The target is an Hpt domain-containing protein from Promicromonosporaceae, possibly just one domain of it.

Target sequence: MTPRMTPGLTPGMAVAWQSLVDDLDGDRAAVAGFAGSWAGLLPHRTGMLIEALGHADADAARDVLLTLTCTADMLGVDRLADAASRGLDALEDEGVDGARKHVEHIADEARTAAIHVAGALAQESWSNR

Its site is largely helical. Hydrophobic residues, including L20, L24, F34, W38, L41, M48, L66 and M74, lie alongside the acidic D23, D25 and D63 and the basic R45 and R62. A 77-residue minibinder meets this surface with two helices.

Starting binder: QKKLIQEFFKAFLKIMIKRFKKNKKKGKKKAEEAIKVAETVEFFRKEAGEGEEDEEVEKLTKLLLDEIEEVLEEEEQ

Predicted complex (target, then binder):
Amino acid sequence: MTPRMTPGLTPGMAVAWQSLVDDLDGDRAAVAGFAGSWAGLLPHRTGMLIEALGHADADAARDVLLTLTCTADMLGVDRLADAASRGLDALEDEGVDGARKHVEHIADEARTAAIHVAGALAQESWSNR
Amino acid sequence: QKKLIQEFFKAFLKIMIKRFKKNKKKGKKKAEEAIKVAETVEFFRKEAGEGEEDEEVEKLTKLLLDEIEEVLEEEEQ
Repeated sequence: MTPRMTPGLTPGMAVAWQSLVDDLDGDRAAVAGFAGSWAGLLPHRTGMLIEALGHADADAARDVLLTLTCTADMLGVDRLADAASRGLDALEDEGVDGARKHVEHIADEARTAAIHVAGALAQESWSNR
Repeated sequence: QKKLIQEFFKAFLKIMIKRFKKNKKKGKKKAEEAIKVAETVEFFRKEAGEGEEDEEVEKLTKLLLDEIEEVLEEEEQ
């Protein structure tokens, strides 16, 4: 039994996912695959960020934060996109120490994003296409 | 995990190619976006294992980078 996730497809995700469907010539299955693979990689991305900041590797941290910002925005996962963007700004303004202050929040939003994506993909309109 | 990364990257490339071709607006903001996408592509390319991606991923990468270069050249003029 899968617990009911709250909420699934947010308004921002709904708009962004439809735009992705349009970009892919109506291929809803491809959008579902993209969103699913993205969500499946979020623990990996969070781990990379933690590791980069733990080693004071500003360049690696910037790459991960930029990637999270860009791809979360593509999927309309606005909270994670905003969190990652603020982490990137802190990295640019205050260096690694600044970015470290945002790690827990970014990780929390990544976990929430994965829940939202899983919930959205479980909905009839996106399931098994 | 490598397979998941490659599938994600392929989908990302297809989407961005269409967005760059479809969105004809010009200016500093589009150039700034193009630079960020190029940096993101380089990150994903390294993650997917350069020289290990399939032929379609290599083709899509070249197409996207060509689109990005056109945007940057137009802004320079």

All structures and binding outcomes here are computed predictions, not laboratory measurements. Every swap is in the binder, and target residues are identified as such. Each mutant is made from and compared with the reference, the best design so far.

## Mutant 1

What happens with K to P at position 36 and E to R at position 47?

Result: Computed binding goes down sharply, and no reliable pose emerges. In helix 2, K36 lay against target L66, while E47 hydrogen-bonded to target H44 and paired with target R45. Proline may disrupt the helix and arginine may repel R45, but their effects cannot be separated.

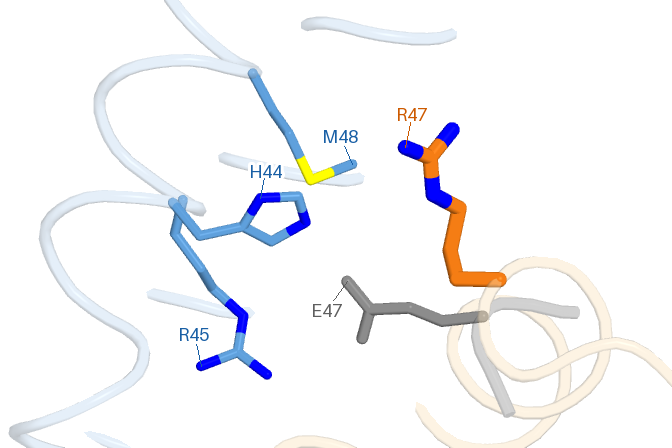
E to R at position 47 near target H44, R45 and M48, with the old side chain gray, the new one orange and target residues blue. Throughout, dashed lines are the polar contacts of just the one model drawn; a bond that most other predictions lack is treated as absent in the text.

## Mutant 2

How does T to V at position 40 fare?

Result: It outperforms in silico and becomes the reference. On helix 2, threonine only grazed target L66, T67 and C70, whereas valine rests against all three. Trading a hydroxyl for a methyl probably suits this fairly nonpolar patch.

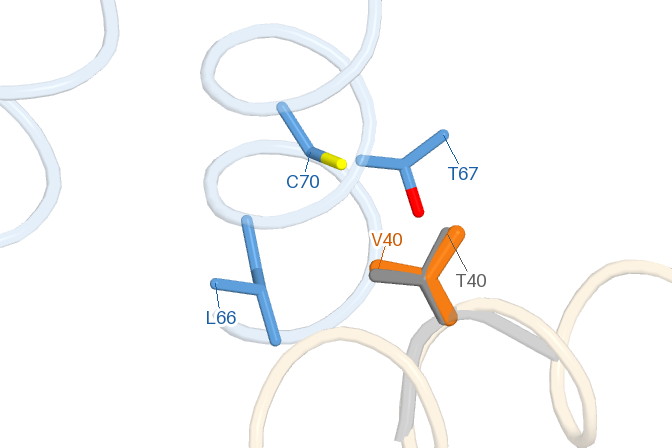
T to V at position 40 beside target L66, T67 and C70.

## Mutant 3

What about A to S at position 11 with K to R at position 14?

Result: The pair is predicted to be harmless, and the reference stands. In helix 1, serine keeps alanine's contact with target F34, presumably because it is also small. K14 only brushed target L24, and arginine finds no lasting partner.

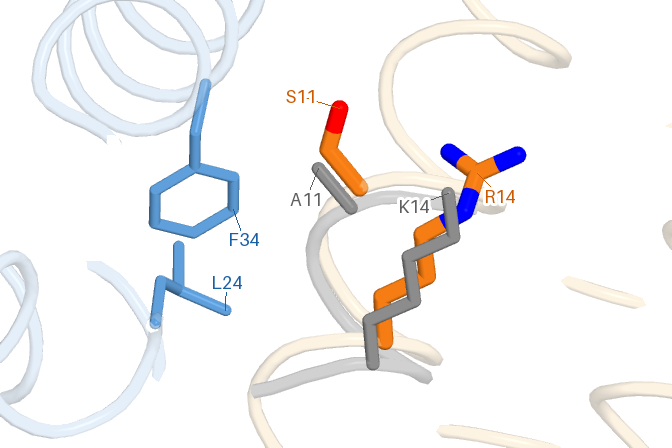
A to S at position 11 and K to R at position 14, with target L24 and F34.

## Mutant 4

What does G in place of I at position 15 do?

Result: The mutant underperforms badly in silico. From helix 1, isoleucine reached target L20, L24, F34 and M74. Glycine scarcely meets L20 and M74, probably leaving this hydrophobic cluster unfilled.

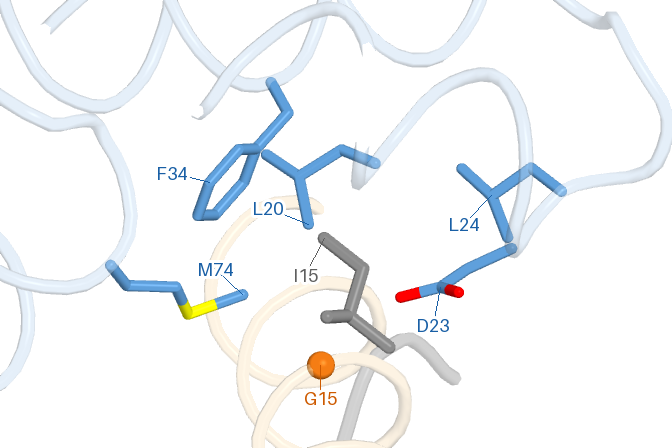
I to G at position 15 among target L20, L24, F34 and M74.

## Mutant 5

What follows from F to D at position 44 and E to Y at position 47?

Result: The combination is predicted to be very harmful. On helix 2, aspartate gives up phenylalanine's packing against target T67 and T71 and pairs with target R45. Tyrosine trades glutamate's bonds to target H44 and R45 for contact with target M48. The new contacts seem poor compensation, though neither swap can be singled out.

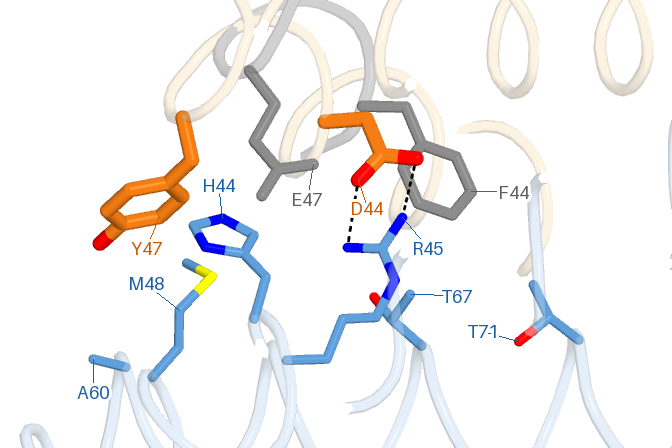
F to D at position 44 and E to Y at position 47, with target H44, R45, M48, T67 and T71.

## Mutant 6

How does I to S at position 15 compare?

Result: Computed binding goes far down, and the binder cannot be placed with confidence. Like glycine, serine probably lacks the nonpolar bulk that isoleucine brings to target L20, L24, F34 and M74.

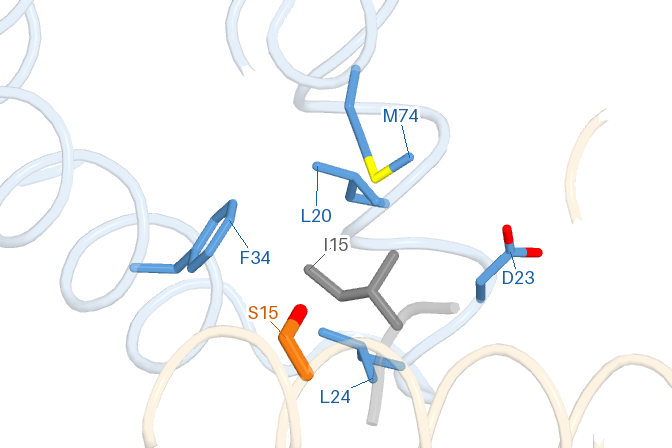
I to S at position 15 near target L20, L24, F34 and M74.

## Mutant 7

What is the effect of F to W at position 44?

Result: In silico, it underperforms by a wide margin. Tryptophan keeps target T67 and reaches R45 but, like aspartate, loses T71. Phenylalanine's particular size and shape appear to matter, since another aromatic ring is not enough.

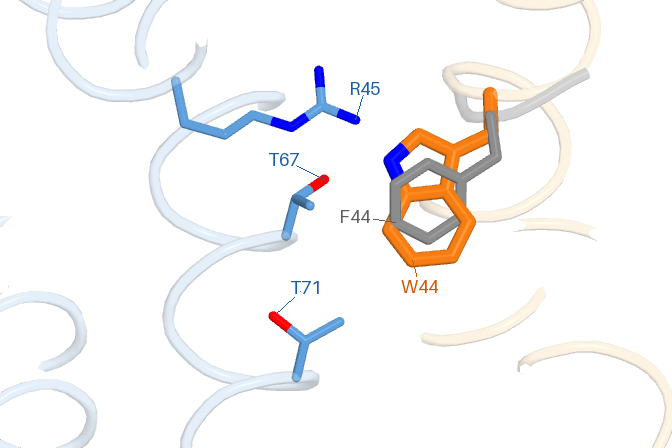
F to W at position 44 with target R45, T67 and T71.

## Mutant 8

What comes of M to E at position 16?

Result: Computed binding holds about level, so the reference stays. Glutamate lies against target M74 as methionine did. Its methylene groups may supply all this helix 1 position needs.

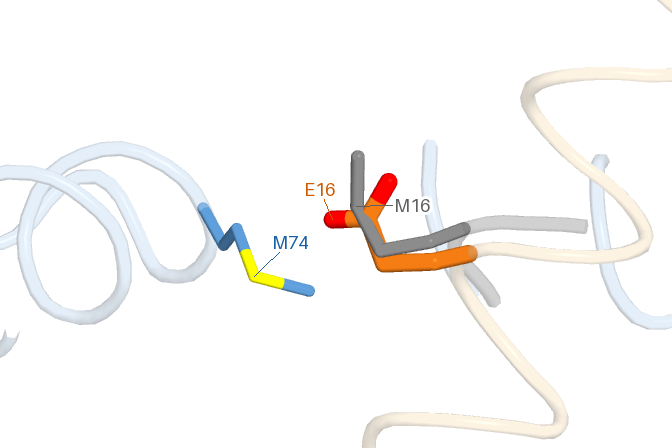
M to E at position 16 beside target M74.

## Mutant 9

How do L to G at position 4 and K to M at position 36 fare together?

Result: They are predicted to be harmful. Glycine loses leucine's contacts with target S37, G40 and L41, while methionine keeps target L66 and adds C70. Lost packing or a floppier start to helix 1 could be responsible, but neither swap is tested alone.

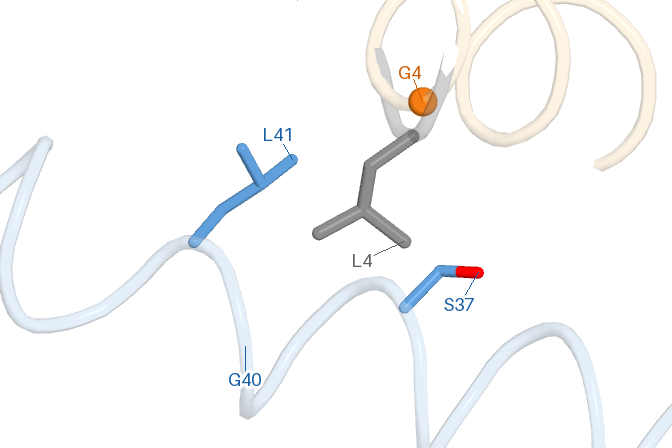
L to G at position 4 near target S37, G40 and L41.

## Mutant 10

What about E to Q at position 39 with F to Q at position 43?

Result: Computed binding goes down. Q39 retains target L66 but loses the salt bridge to target R62. F43 sat against target R45, M48, D63, V64 and T67, which glutamine only skims. Both helix 2 losses could contribute.

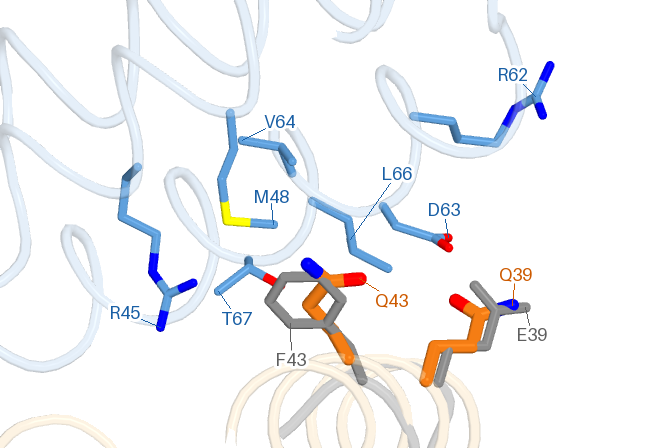
E to Q at position 39 and F to Q at position 43, with target M48, R62, D63, L66 and T67.

## Mutant 11

What does F to R at position 43 do?

Result: This mutant underperforms in silico. Of the ring's contacts, arginine retains only target D63, with no salt bridge. As with glutamine, a flexible polar chain seems a poor substitute for a broad nonpolar face.

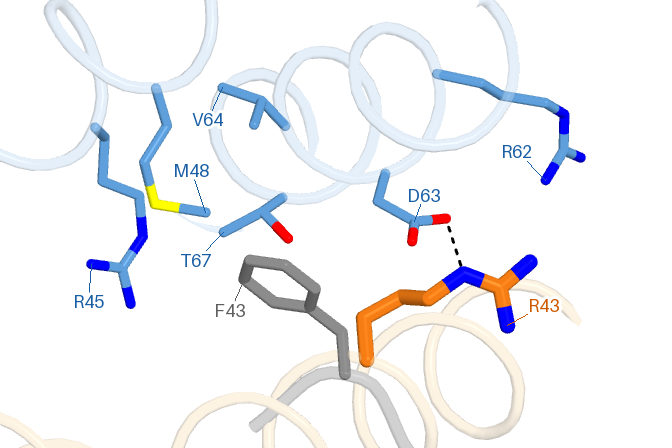
F to R at position 43 among target R45, M48, D63, V64 and T67.

## Mutant 12

How does I to F at position 5 turn out?

Result: It is predicted to be harmless but is not kept. Both residues touch target L41 from early in helix 1, so the larger ring gains no new partner.

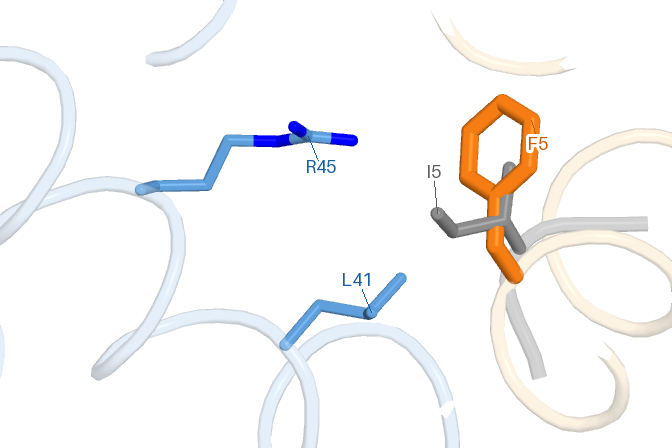
I to F at position 5 with target L41 and R45.

## Mutant 13

What happens with F to Y at position 8?

Result: There is a drop in computed binding. Tyrosine keeps this helix 1 ring against target F34, S37, W38 and L41 but loses T71. That contact also lapses in harmless mutants, so the cost may instead come from placing a hydroxyl in nonpolar surroundings.

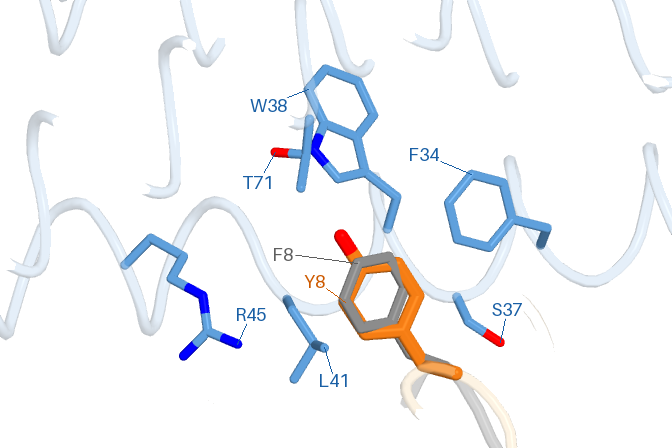
F to Y at position 8 among target F34, S37, W38, L41 and T71.

## Mutant 14

And F to Y at position 8 combined with V to A at position 40?

Result: The pair is predicted to be severely harmful. Tyrosine sits as before, while alanine loses target L66 and C70 and hardly reaches T67. The fall exceeds that for tyrosine alone, suggesting that valine's bulk matters.

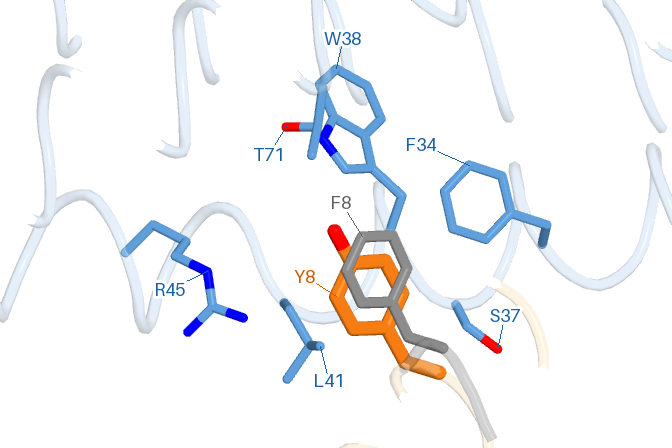
F to Y at position 8 in the double mutant, with target F34, W38, L41 and T71.

## Mutant 15

What is the effect of R to M at position 19?

Result: The mutant roughly ties in silico, leaving the reference in place. Methionine gives up arginine's salt bridge to target D23, only grazing it and target L20. Binder K22, also on helix 1, still engages D23, which may make the bridge dispensable.

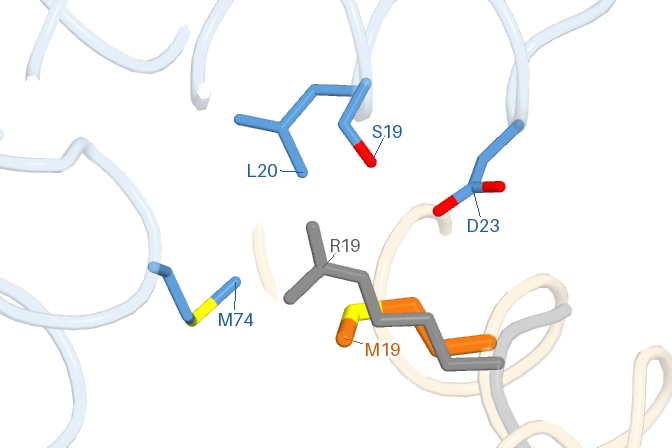
R to M at position 19 near target L20 and D23.

## Mutant 16

How does L to P at position 4 fare?

Result: Computed binding changes little, and the swap is not carried forward. Proline loses target S37 and G40 and only brushes L41. Leucine's packing therefore looks optional, and proline is often tolerated near the start of a helix.

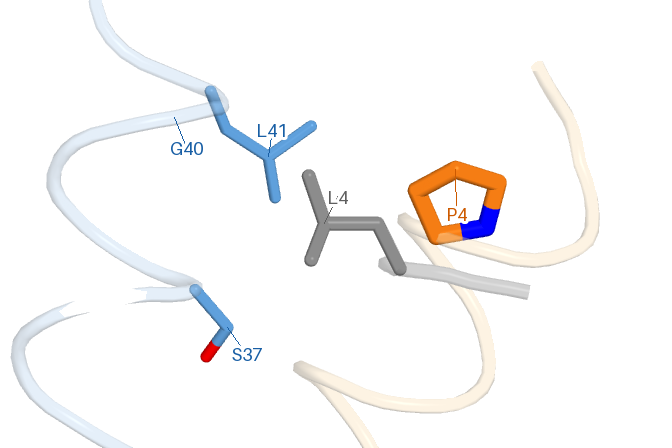
L to P at position 4 with target S37, G40 and L41.

## Mutant 17

What about L to I at position 4 with K to R at position 18?

Result: The pair is predicted to be helpful and becomes the reference. Isoleucine keeps target S37 and L41 but drops G40. On helix 1, arginine preserves lysine's salt bridge to target D25 and also lies against D23, while binder F12 gains target C70. Arginine's broader charged group may suit this acidic edge, but neither swap can be credited alone.

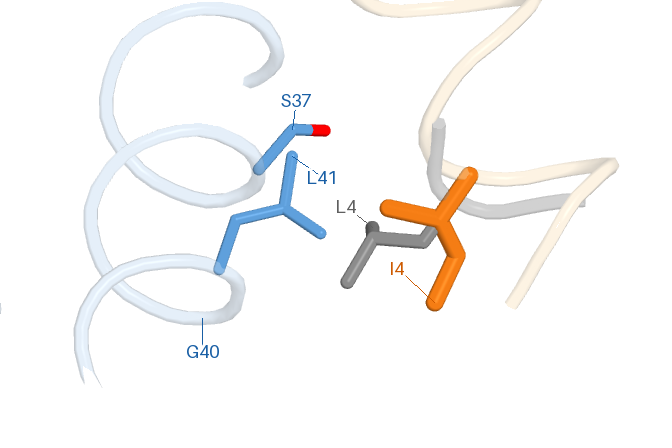
L to I at position 4 beside target S37, G40 and L41.

## Mutant 18

What does E to R at position 39 do?

Result: The swap is predicted to be harmless, and the reference remains. Arginine keeps target L66 and exchanges the salt bridge with target R62 for one with D63. The new pairing may offset having a like charge beside R62.

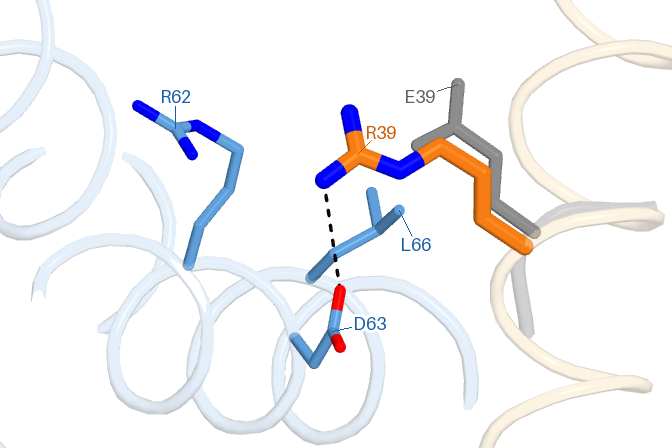
E to R at position 39 with target R62, D63 and L66.

## Mutant 19

How does V to I at position 37 compare?

Result: Computed binding stays much the same, so valine is retained. It has no persistent target contact from helix 2, and isoleucine only just reaches target C70, probably too lightly to matter.

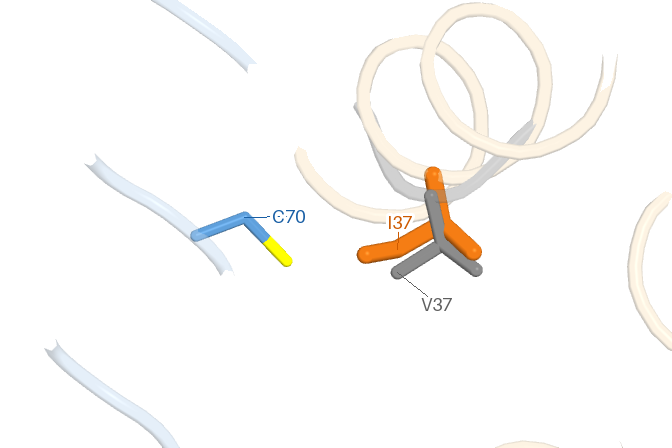
V to I at position 37 near target C70.

## What the target wants

The best design is mutant 17, carrying T to V at position 40, L to I at position 4 and K to R at position 18. It outperforms the start in silico, with a confidently predicted interface.

Final binder: QKKIIQEFFKAFLKIMIRRFKKNKKKGKKKAEEAIKVAEVVEFFRKEAGEGEEDEEVEKLTKLLLDEIEEVLEEEEQ

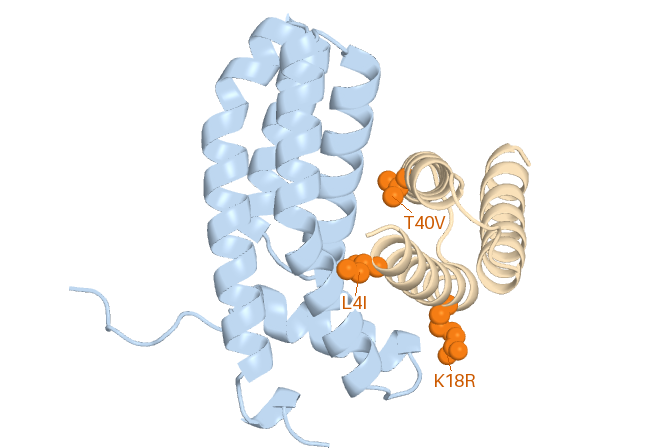
The final complex, with the target pale blue, the binder pale orange and side chains that differ from the start as orange spheres.

The predictions favor a well-fitted hydrophobic core. On binder helix 1, that means phenylalanine at position 8 against target F34 and W38, and a bulky nonpolar residue at 15 among target L20, L24, F34 and M74. On helix 2, it means valine at 40 against target L66, T67 and C70, with phenylalanines at 43 and 44 covering target M48, T67 and T71.

The edges look more forgiving. The best design offers positive side chains to target D23 and D25 and glutamates to target R45 and R62, though the salt bridges from binder positions 19 and 39 appear replaceable. Positions 4, 5, 11, 14, 16 and 37 each tolerate a swap in silico.

The predictions argue against small residues at binder position 15, alanine at 40, polar chains at 43, and even the close aromatic relatives tyrosine at 8 and tryptophan at 44.